The target is the toxin component of a toxin-antitoxin system from Mobiluncus mulieris, or possibly one domain of it.

Target sequence: MSKIIPSAYKHGFTDADILCAWDNYVWQIVEVQEPPKVIRLGYDSKARALEVGGVFDSEDWLIIHAMKARKKYLQQVPMPVRGYLL

Starting nanobody sequence: QVQLQESGGGLVQPGGSLRLSCAASGFTSSIKAMGWFRQAPGKEREFVAASRKSDGSTNYADSVKGRFTISTDNAKNTVYLQMNSLNSGDTAVYYCAASLSRQPRVTFRGDYVYWGQGTQVTVSS

Modelled complex:
């Protein structure tokens, strides 16, 4: 199970919301290749599209960010998938 | 950091065979799956084949099933793609990729965070 650090709670999402969107992501964007940093776009149980950011810490992913998905990431998703995220 | 280096591409006649290699170096213990993708001019990069480190399971695109075989040499951190019965539709740059996901979505190119520079395969009559 991926670790969630304090910065990921800044926007008030629970562990369950964050992990649901992270583990069952619909789309992933690689932001930084070294160290690997990604943004995963997925839904929580309340049908909200979340962006969840993770950084790979040599052994596993650290979830460092979670909020409602922003336009700058949604624009990178193919149209059929993007419709589901809005 | 992980570096991936493909080799083995070249020019081949229809019906011929090639074997691609991809050597991984650097922090390779974190790799959970390795895969091959290909890109023809003007097309999107498409899935070809992948292997999971956890159980050695493999997946193939329908267009290559029965003709291509992925295999691994874990001692050398190397993955191979044996390509048989090549036709003109197989002409592309072939890319090696590595996933760090705990449950890799091996057919999705976006799951892979490391990529090689590619090796050209050309099938010409």
């Amino acid at each position: 199970m991926s670790k969630i650090i304090p910065s990921a709670y800044k926007h008030g999402f629970t562990d369950a919301d964050i992990l649901c969107a992270w583990d069952n992501y619909v789309w992933q964007i690689v932001e930084v290749q070294e160290p690997p940093k990604v943004i995963r776009l997925g839904y929580d149980s309340k049908a909200r599209a979340l962006e969840v950011g993770g950084v790979f810490d040599s052994e596993d992913w650290l979830i460092i960010h979670a909020m409602k998905a922003r336009k700058k990431y949604l624009q990178q998703v193919p149209m059929p998938v993007r419709g589901y995220l809005l | 950091q992980v570096q991936l280096q493909e080799s083995g591409g070249g020019l081949v006649q229809p019906g011929g065979s090639l074997r691609l290699s991809c050597a991984a170096s650097g922090f390779t213990s974190s790799i959970k799956a390795m895969g091959w993708f290909r890109q023809a001019p003007g097309k999107e990069r498409e899935f070809v084949a992948a292997s999971r480190k956890s159980d050695g399971s493999t997946n193939y695109a329908d267009s290559v099933k029965g003709r291509f075989t992925i295999s691994t040499d874990n001692a050398k951190n190397t993955v191979y793609l044996q390509m048989n019965s090549l036709n003109s539709g197989d002409t592309a740059v072939y890319y090696c990729a590595a996933s760090l996901s705990r449950q890799p979505r091996v057919t999705f190119r976006g799951d892979y965070v490391y990529w090689g520079q590619g090796t050209q395969v050309t099938v010409s009559s």

The site spans target strands carrying Trp27, Gln28, Phe56 and Trp61, and loops carrying Tyr25, Glu34, Pro36 and Ser58. It offers both aromatic surface and hydrogen-bonding groups, which the nanobody meets mainly through its CDR3 loop. Numbering is sequential along each chain rather than following an antibody scheme.

All structures and effects described here are a model's predictions, plausible but untested by experiment. Each step mutates the template, meaning the best design so far, and is compared with it.

The first step, p.Tyr114Phe in CDR3, is predicted to be severely damaging. The nanobody's Tyr114 rests against target Pro36 and hydrogen-bonds to target Glu34. Phenylalanine keeps the ring but lacks the hydroxyl, and the model can no longer place the nanobody reliably. Losing that polar link is a plausible cause.

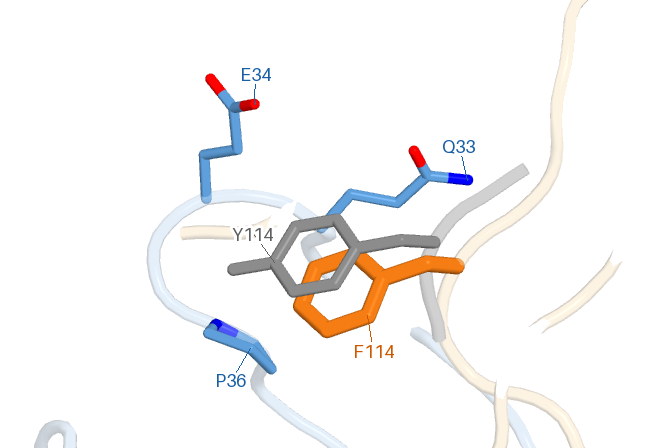
The p.Tyr114Phe mutation near target Gln33, Glu34 and Pro36, with the old side chain gray, the new one orange and target residues blue. Dashes in these pictures mark polar contacts in a single prediction; the text counts only contacts that most of the models share.

With p.Arg105Ile, also in CDR3, the nanobody is expected to be a stronger binder. Arginine lay against target Tyr25 and hydrogen-bonded to its backbone, whereas isoleucine makes no lasting contact. Its neighbors take over: binder Ser101 touches and hydrogen-bonds to Tyr25, and binder Gln103 bonds to that residue's backbone. This rearrangement seems to outweigh the loss of binder Leu100's backbone bond to target Trp61, Ser101's bond to target Arg40 and Arg102's contact with target Met1. The variant becomes the template.

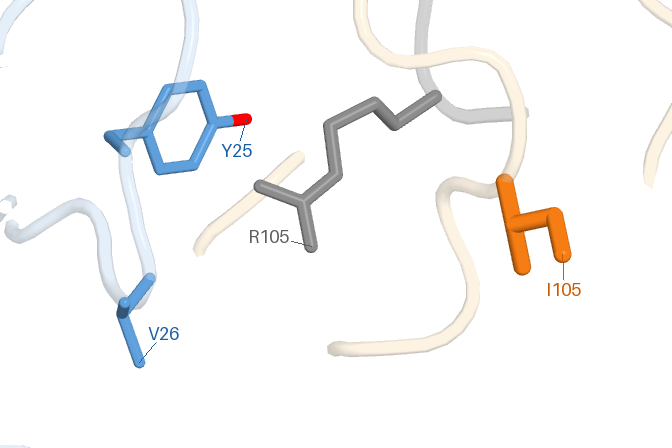
The p.Arg105Ile mutation beside target Tyr25 and Val26.

Pairing p.Ser30Thr in CDR1 with p.Leu100Gln in CDR3 comes out far behind in the prediction. In the template, the serine touches target Phe56, and the leucine nestles against target Pro36, Phe56 and Trp61. The variant has no dependable binding arrangement. A polar amide looks ill suited to that hydrophobic patch, although the threonine may share the blame.

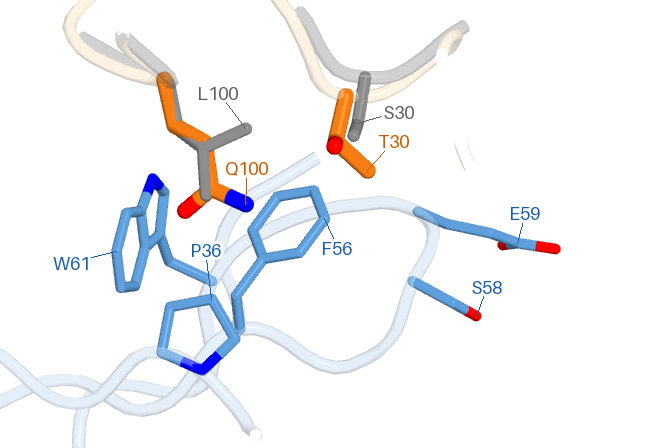
The p.Ser30Thr and p.Leu100Gln variant laid onto the template's pose, near target Pro36, Phe56, Ser58 and Trp61.

The CDR3 mutation p.Val113Ala is expected to hurt badly. The binder's valine sits against target Pro36, and with alanine the model finds no convincing way to seat the nanobody. Valine's branched side chain probably supplies nonpolar contact with the proline ring that a lone methyl group cannot.

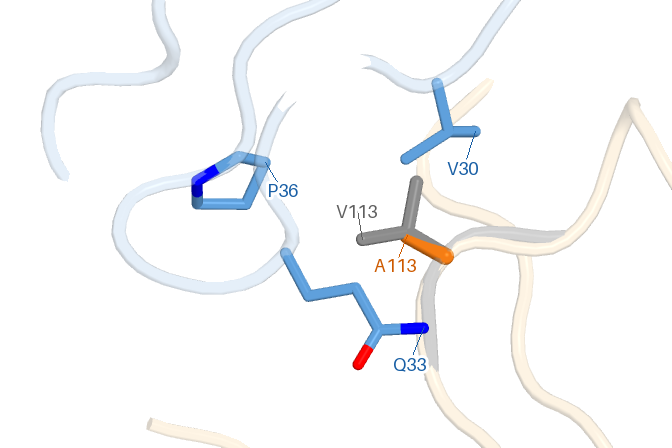
The p.Val113Ala variant laid onto the template's pose, near target Val30, Gln33 and Pro36.

Next, p.Arg109Ala in CDR3 is predicted to be advantageous. Neither the arginine nor the alanine stays in contact with the target, and the only gain is a hydrogen bond from binder Ser30 to the backbone of target Ser58. Removing a long, charged side chain may help the loop settle, but the contacts do not establish why. This mutation is carried forward.

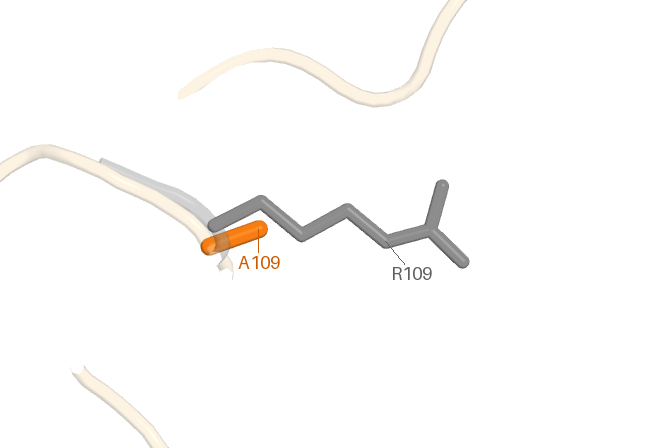
The p.Arg109Ala mutation, with no target residue close enough to be drawn.

Adding p.Gln103Ile and p.Thr107Ile, both in CDR3, makes the nanobody more likely to bind, by the model. Isoleucine at 103 gives up glutamine's hydrogen bond to the backbone of target Tyr25, but still leans on that residue and now reaches target Asn24. Position 107 has no persistent target contact before or after, and binder Phe108 loses touch with target Val81. The broader contact at 103 may help, though the two effects cannot be separated. Both mutations join the template.

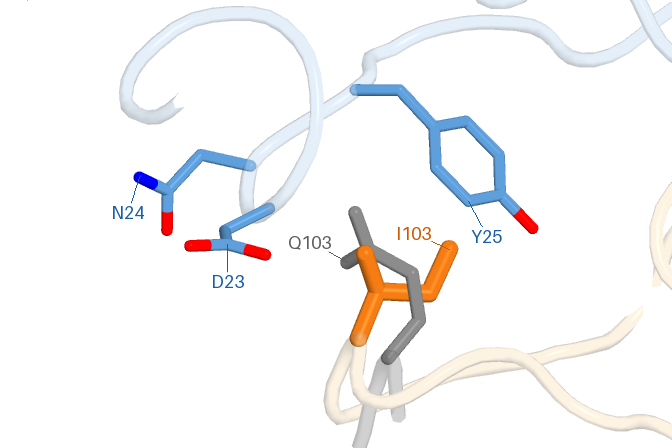
The p.Gln103Ile mutation beside target Asp23, Asn24 and Tyr25.

The p.Leu100Val variant is expected to be a much weaker binder. In this template, the nanobody's Leu100 lies against the rings of target Phe56 and Trp61, and with valine the predicted arrangement becomes unreliable. Valine is hydrophobic too, but it is shorter and branches next to the backbone, so it probably cannot fit against both rings.

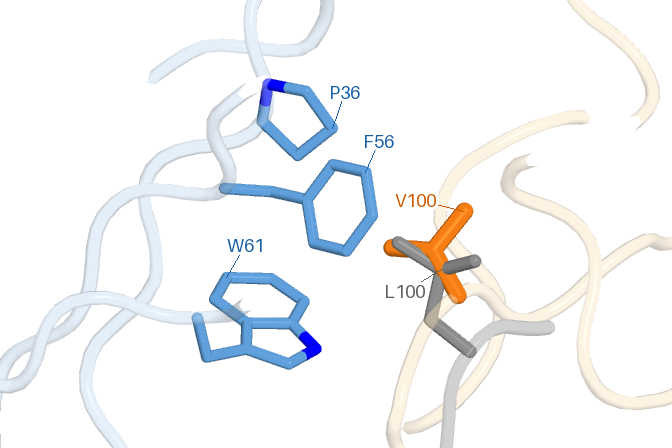
The p.Leu100Val mutation near target Pro36, Phe56 and Trp61.

Together, the CDR3 mutations p.Gly110Thr and p.Asp111Glu are predicted to be highly damaging. Threonine keeps glycine's backbone hydrogen bond to target Gln28 and adds a bond to that residue's backbone. Glutamate keeps aspartate's hydrogen bond to target Tyr25 and also presses against it. Binder Phe27 gains contact with target Ser58 and binder Ser101 bonds to target Arg40, while binder Ile103 leaves Tyr25. The added contacts do not explain the setback, which could reflect strain in the loop from either mutation.

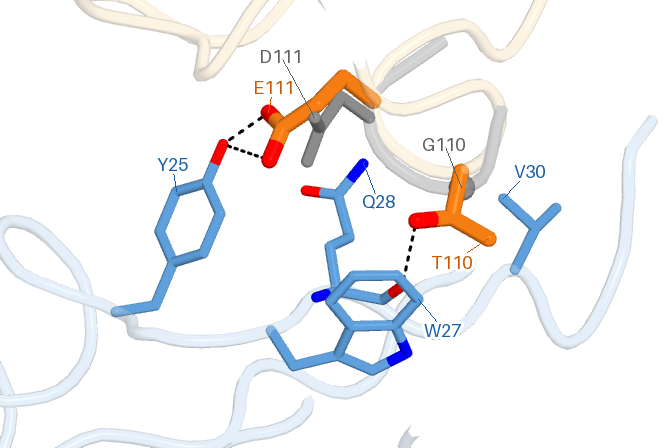
The p.Gly110Thr and p.Asp111Glu mutations near target Tyr25, Trp27, Gln28 and Val30.

Combining p.Ile103Ser with p.Gly110Ala leaves the nanobody far less likely to bind, by the model. The smaller serine still touches target Tyr25 but no longer reaches Asn24. Alanine retains the backbone bond to target Gln28 and meets target Trp27. New contacts elsewhere, including a salt bridge from binder Arg102 to target Asp23, do not compensate. Reduced coverage at 103 or the loss of glycine's flexibility could be responsible.

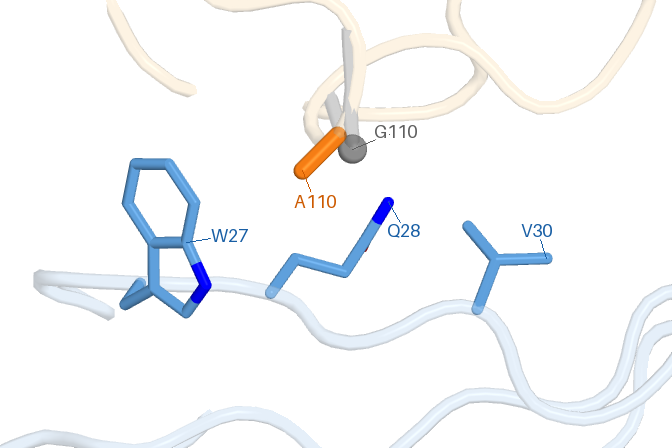
The p.Gly110Ala mutation near target Trp27, Gln28 and Val30.

For p.Leu100Ile, the prediction puts the variant far behind. Where the binder's leucine contacted target Phe56 and Trp61, isoleucine leaves the model unsure how the proteins meet. These side chains have the same atoms and differ in where they branch, which suggests that shape matters here as well as hydrophobicity.

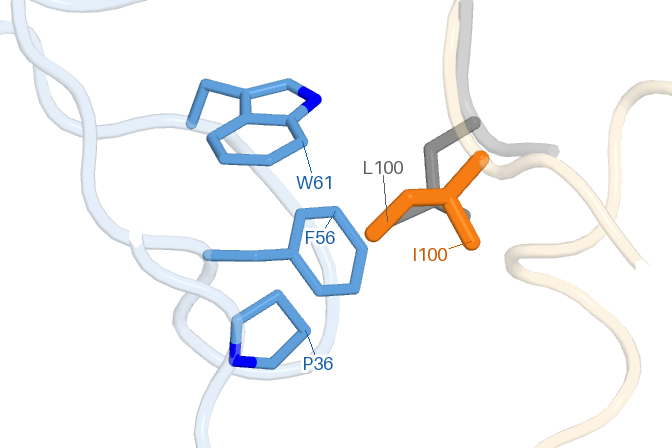
The p.Leu100Ile mutation near target Pro36, Phe56 and Trp61.

At the same position, p.Leu100Phe is expected to hurt a great deal. Phenylalanine keeps contact with target Trp61 but loses Phe56, and the nanobody shifts on the target. Binder Phe27 now meets target Phe56 and Ser58, and binder Gln1 touches target Glu34. The large, flat ring apparently cannot occupy leucine's place without moving the rest of the interface.

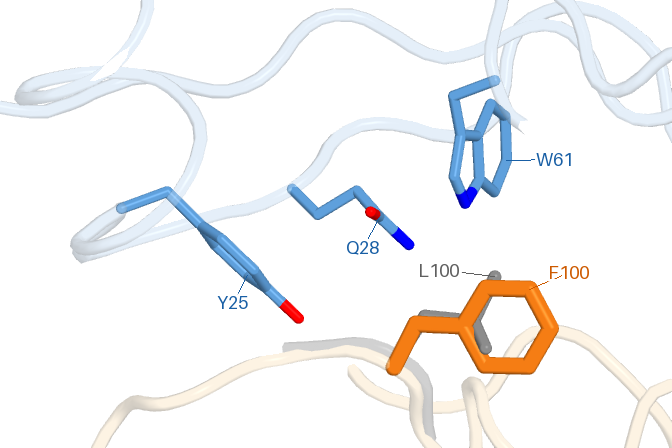
The p.Leu100Phe mutation, with the old binder laid onto the new pose, near target Tyr25, Gln28 and Trp61.

The CDR3 mutation p.Phe108Ile is predicted to give a far weaker binder. Both side chains touch target Trp27, but binder Ile103 loses target Tyr25 and binder Tyr114 loses target Pro36. New contacts from binder Leu100 to target Pro36 and Trp61, and from Ser101 to target Arg40, do not make up for it. An aromatic ring may cover the tryptophan better and help hold the loop in position.

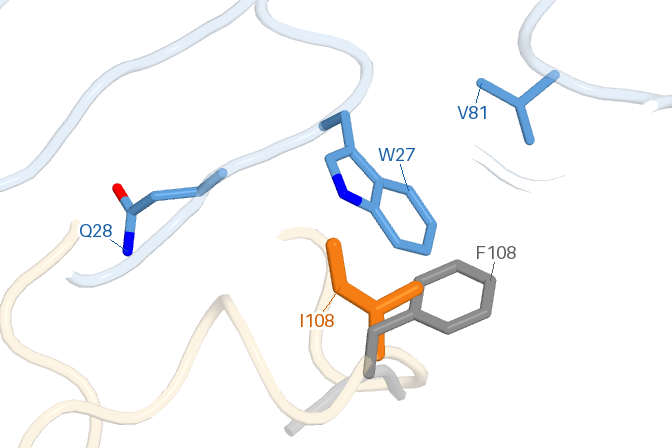
The p.Phe108Ile mutation near target Trp27, Gln28 and Val81.

With p.Arg102Lys and p.Tyr114Ala together in CDR3, binding is much less likely, by the model. The arginine only grazed target Met1, and lysine keeps its charge without any lasting contact. Alanine at 114 loses tyrosine's contact with target Pro36. That loss is the more obvious suspect, given the earlier sensitivity of this position, but neither mutation is tested alone.

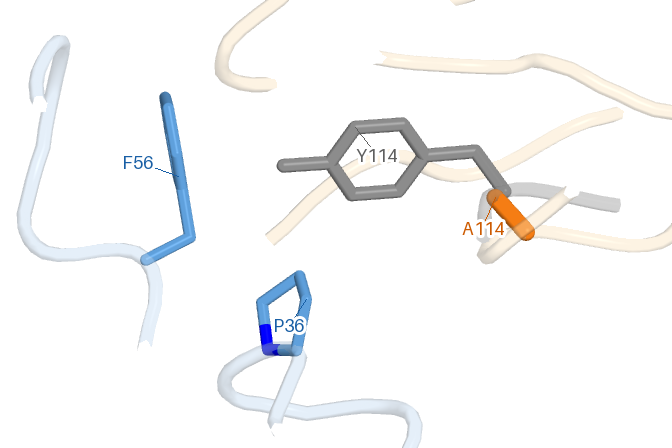
The p.Tyr114Ala mutation near target Pro36 and Phe56.

The p.Ile103His mutation is predicted to be tolerated, with about the same result as the template, which is retained. Histidine loses target Asn24 but stays against Tyr25, hydrogen-bonds to its backbone and reaches target Arg82. Binder Leu100 regains target Pro36 and its backbone bond to Trp61, and binder Phe108 regains target Val81. Position 103 seems able to trade nonpolar contact for a polar interaction.

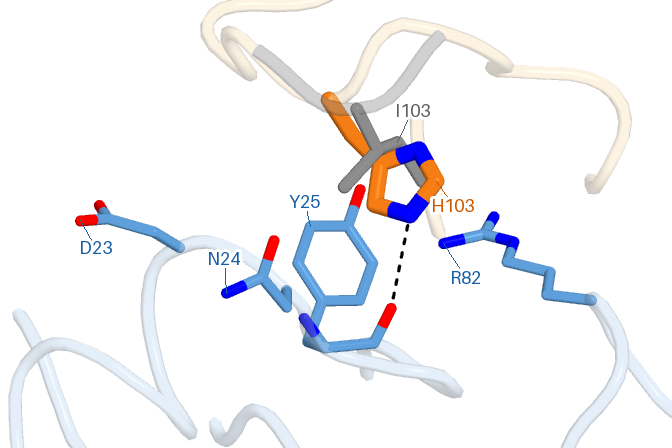
The p.Ile103His mutation near target Asp23, Asn24, Tyr25 and Arg82.

The pair p.Phe27Leu in CDR1 and p.Ile103Met in CDR3 comes out roughly level in the prediction, so the template stays. At binder position 27, leucine only brushes target Ser58, as phenylalanine did. Methionine preserves isoleucine's contacts with target Asn24 and Tyr25, and binder Leu100 picks up target Pro36. Similar contacts from similarly nonpolar side chains probably account for the even result.

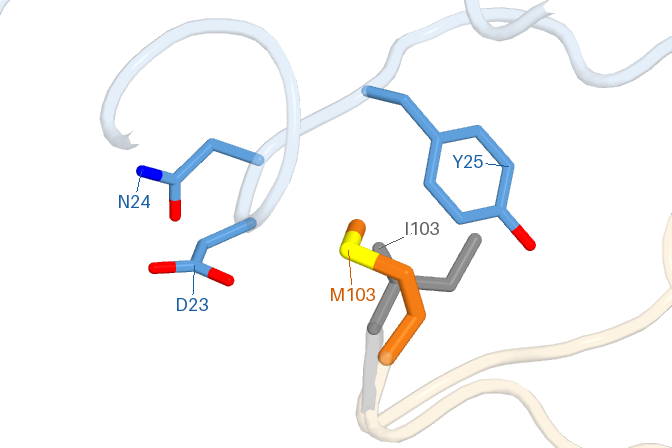
The p.Ile103Met mutation beside target Asp23, Asn24 and Tyr25.

On its own, p.Gly110Phe is expected to hurt. The backbone bond to target Gln28 survives, and the new ring spreads across target Tyr25, Val26, Trp27, Gln28 and Val81. Binder Arg102, Ile103 and Phe108 gain contacts with target Asp23, Arg82 and Val81, respectively. However, Phe108 loses target Trp27 and binder Val113 loses target Pro36. The added ring seems to displace interactions worth more than those it creates.

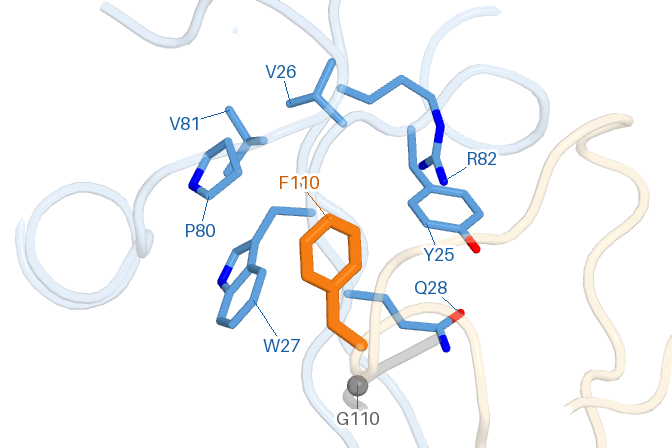
The p.Gly110Phe mutation among target Tyr25, Val26, Trp27, Gln28 and Val81.

The best design overall is the template established at the sixth step, carrying p.Gln103Ile, p.Arg105Ile, p.Thr107Ile and p.Arg109Ala. It comes out far ahead of the starting nanobody in the prediction, and the model is confident in its interface.

Final nanobody sequence: QVQLQESGGGLVQPGGSLRLSCAASGFTSSIKAMGWFRQAPGKEREFVAASRKSDGSTNYADSVKGRFTISTDNAKNTVYLQMNSLNSGDTAVYYCAASLSRIPIVIFAGDYVYWGQGTQVTVSS

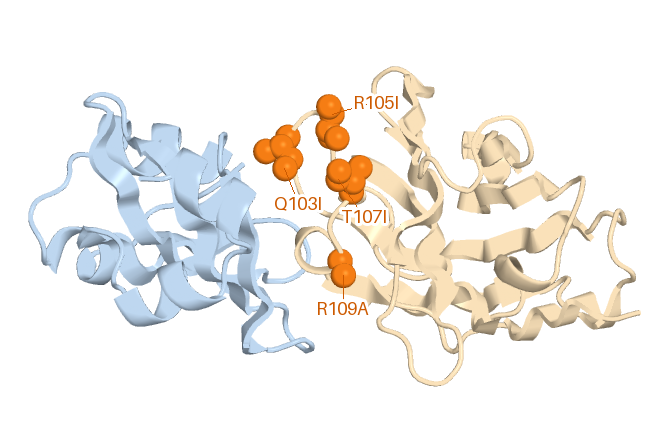
The whole final complex, with the target pale blue, the binder pale orange and side chains that differ from the start shown as orange spheres.

For this target, the predictions favor a CDR3 with closely fitted hydrophobic side chains. They prefer leucine at binder position 100 against target Phe56 and Trp61, phenylalanine at 108 against target Trp27, and valine at 113 and tyrosine at 114 against target Pro36. Even conservative replacements at these positions are predicted to be very costly.

Around target Tyr25, the favored design uses binder Ser101 and Asp111 as hydrogen-bonding partners, with a fairly large side chain at 103, where isoleucine, histidine and methionine all appear acceptable. Glycine is preferred at binder position 110, whose backbone bonds to target Gln28, since every variant with a side chain there falls behind. At 105 and 109, isoleucine and alanine are favored over arginine, although neither holds on to the target. Above all, the predictions argue against reshaping the hydrophobic anchors, or adding contacts at the expense of those they already make.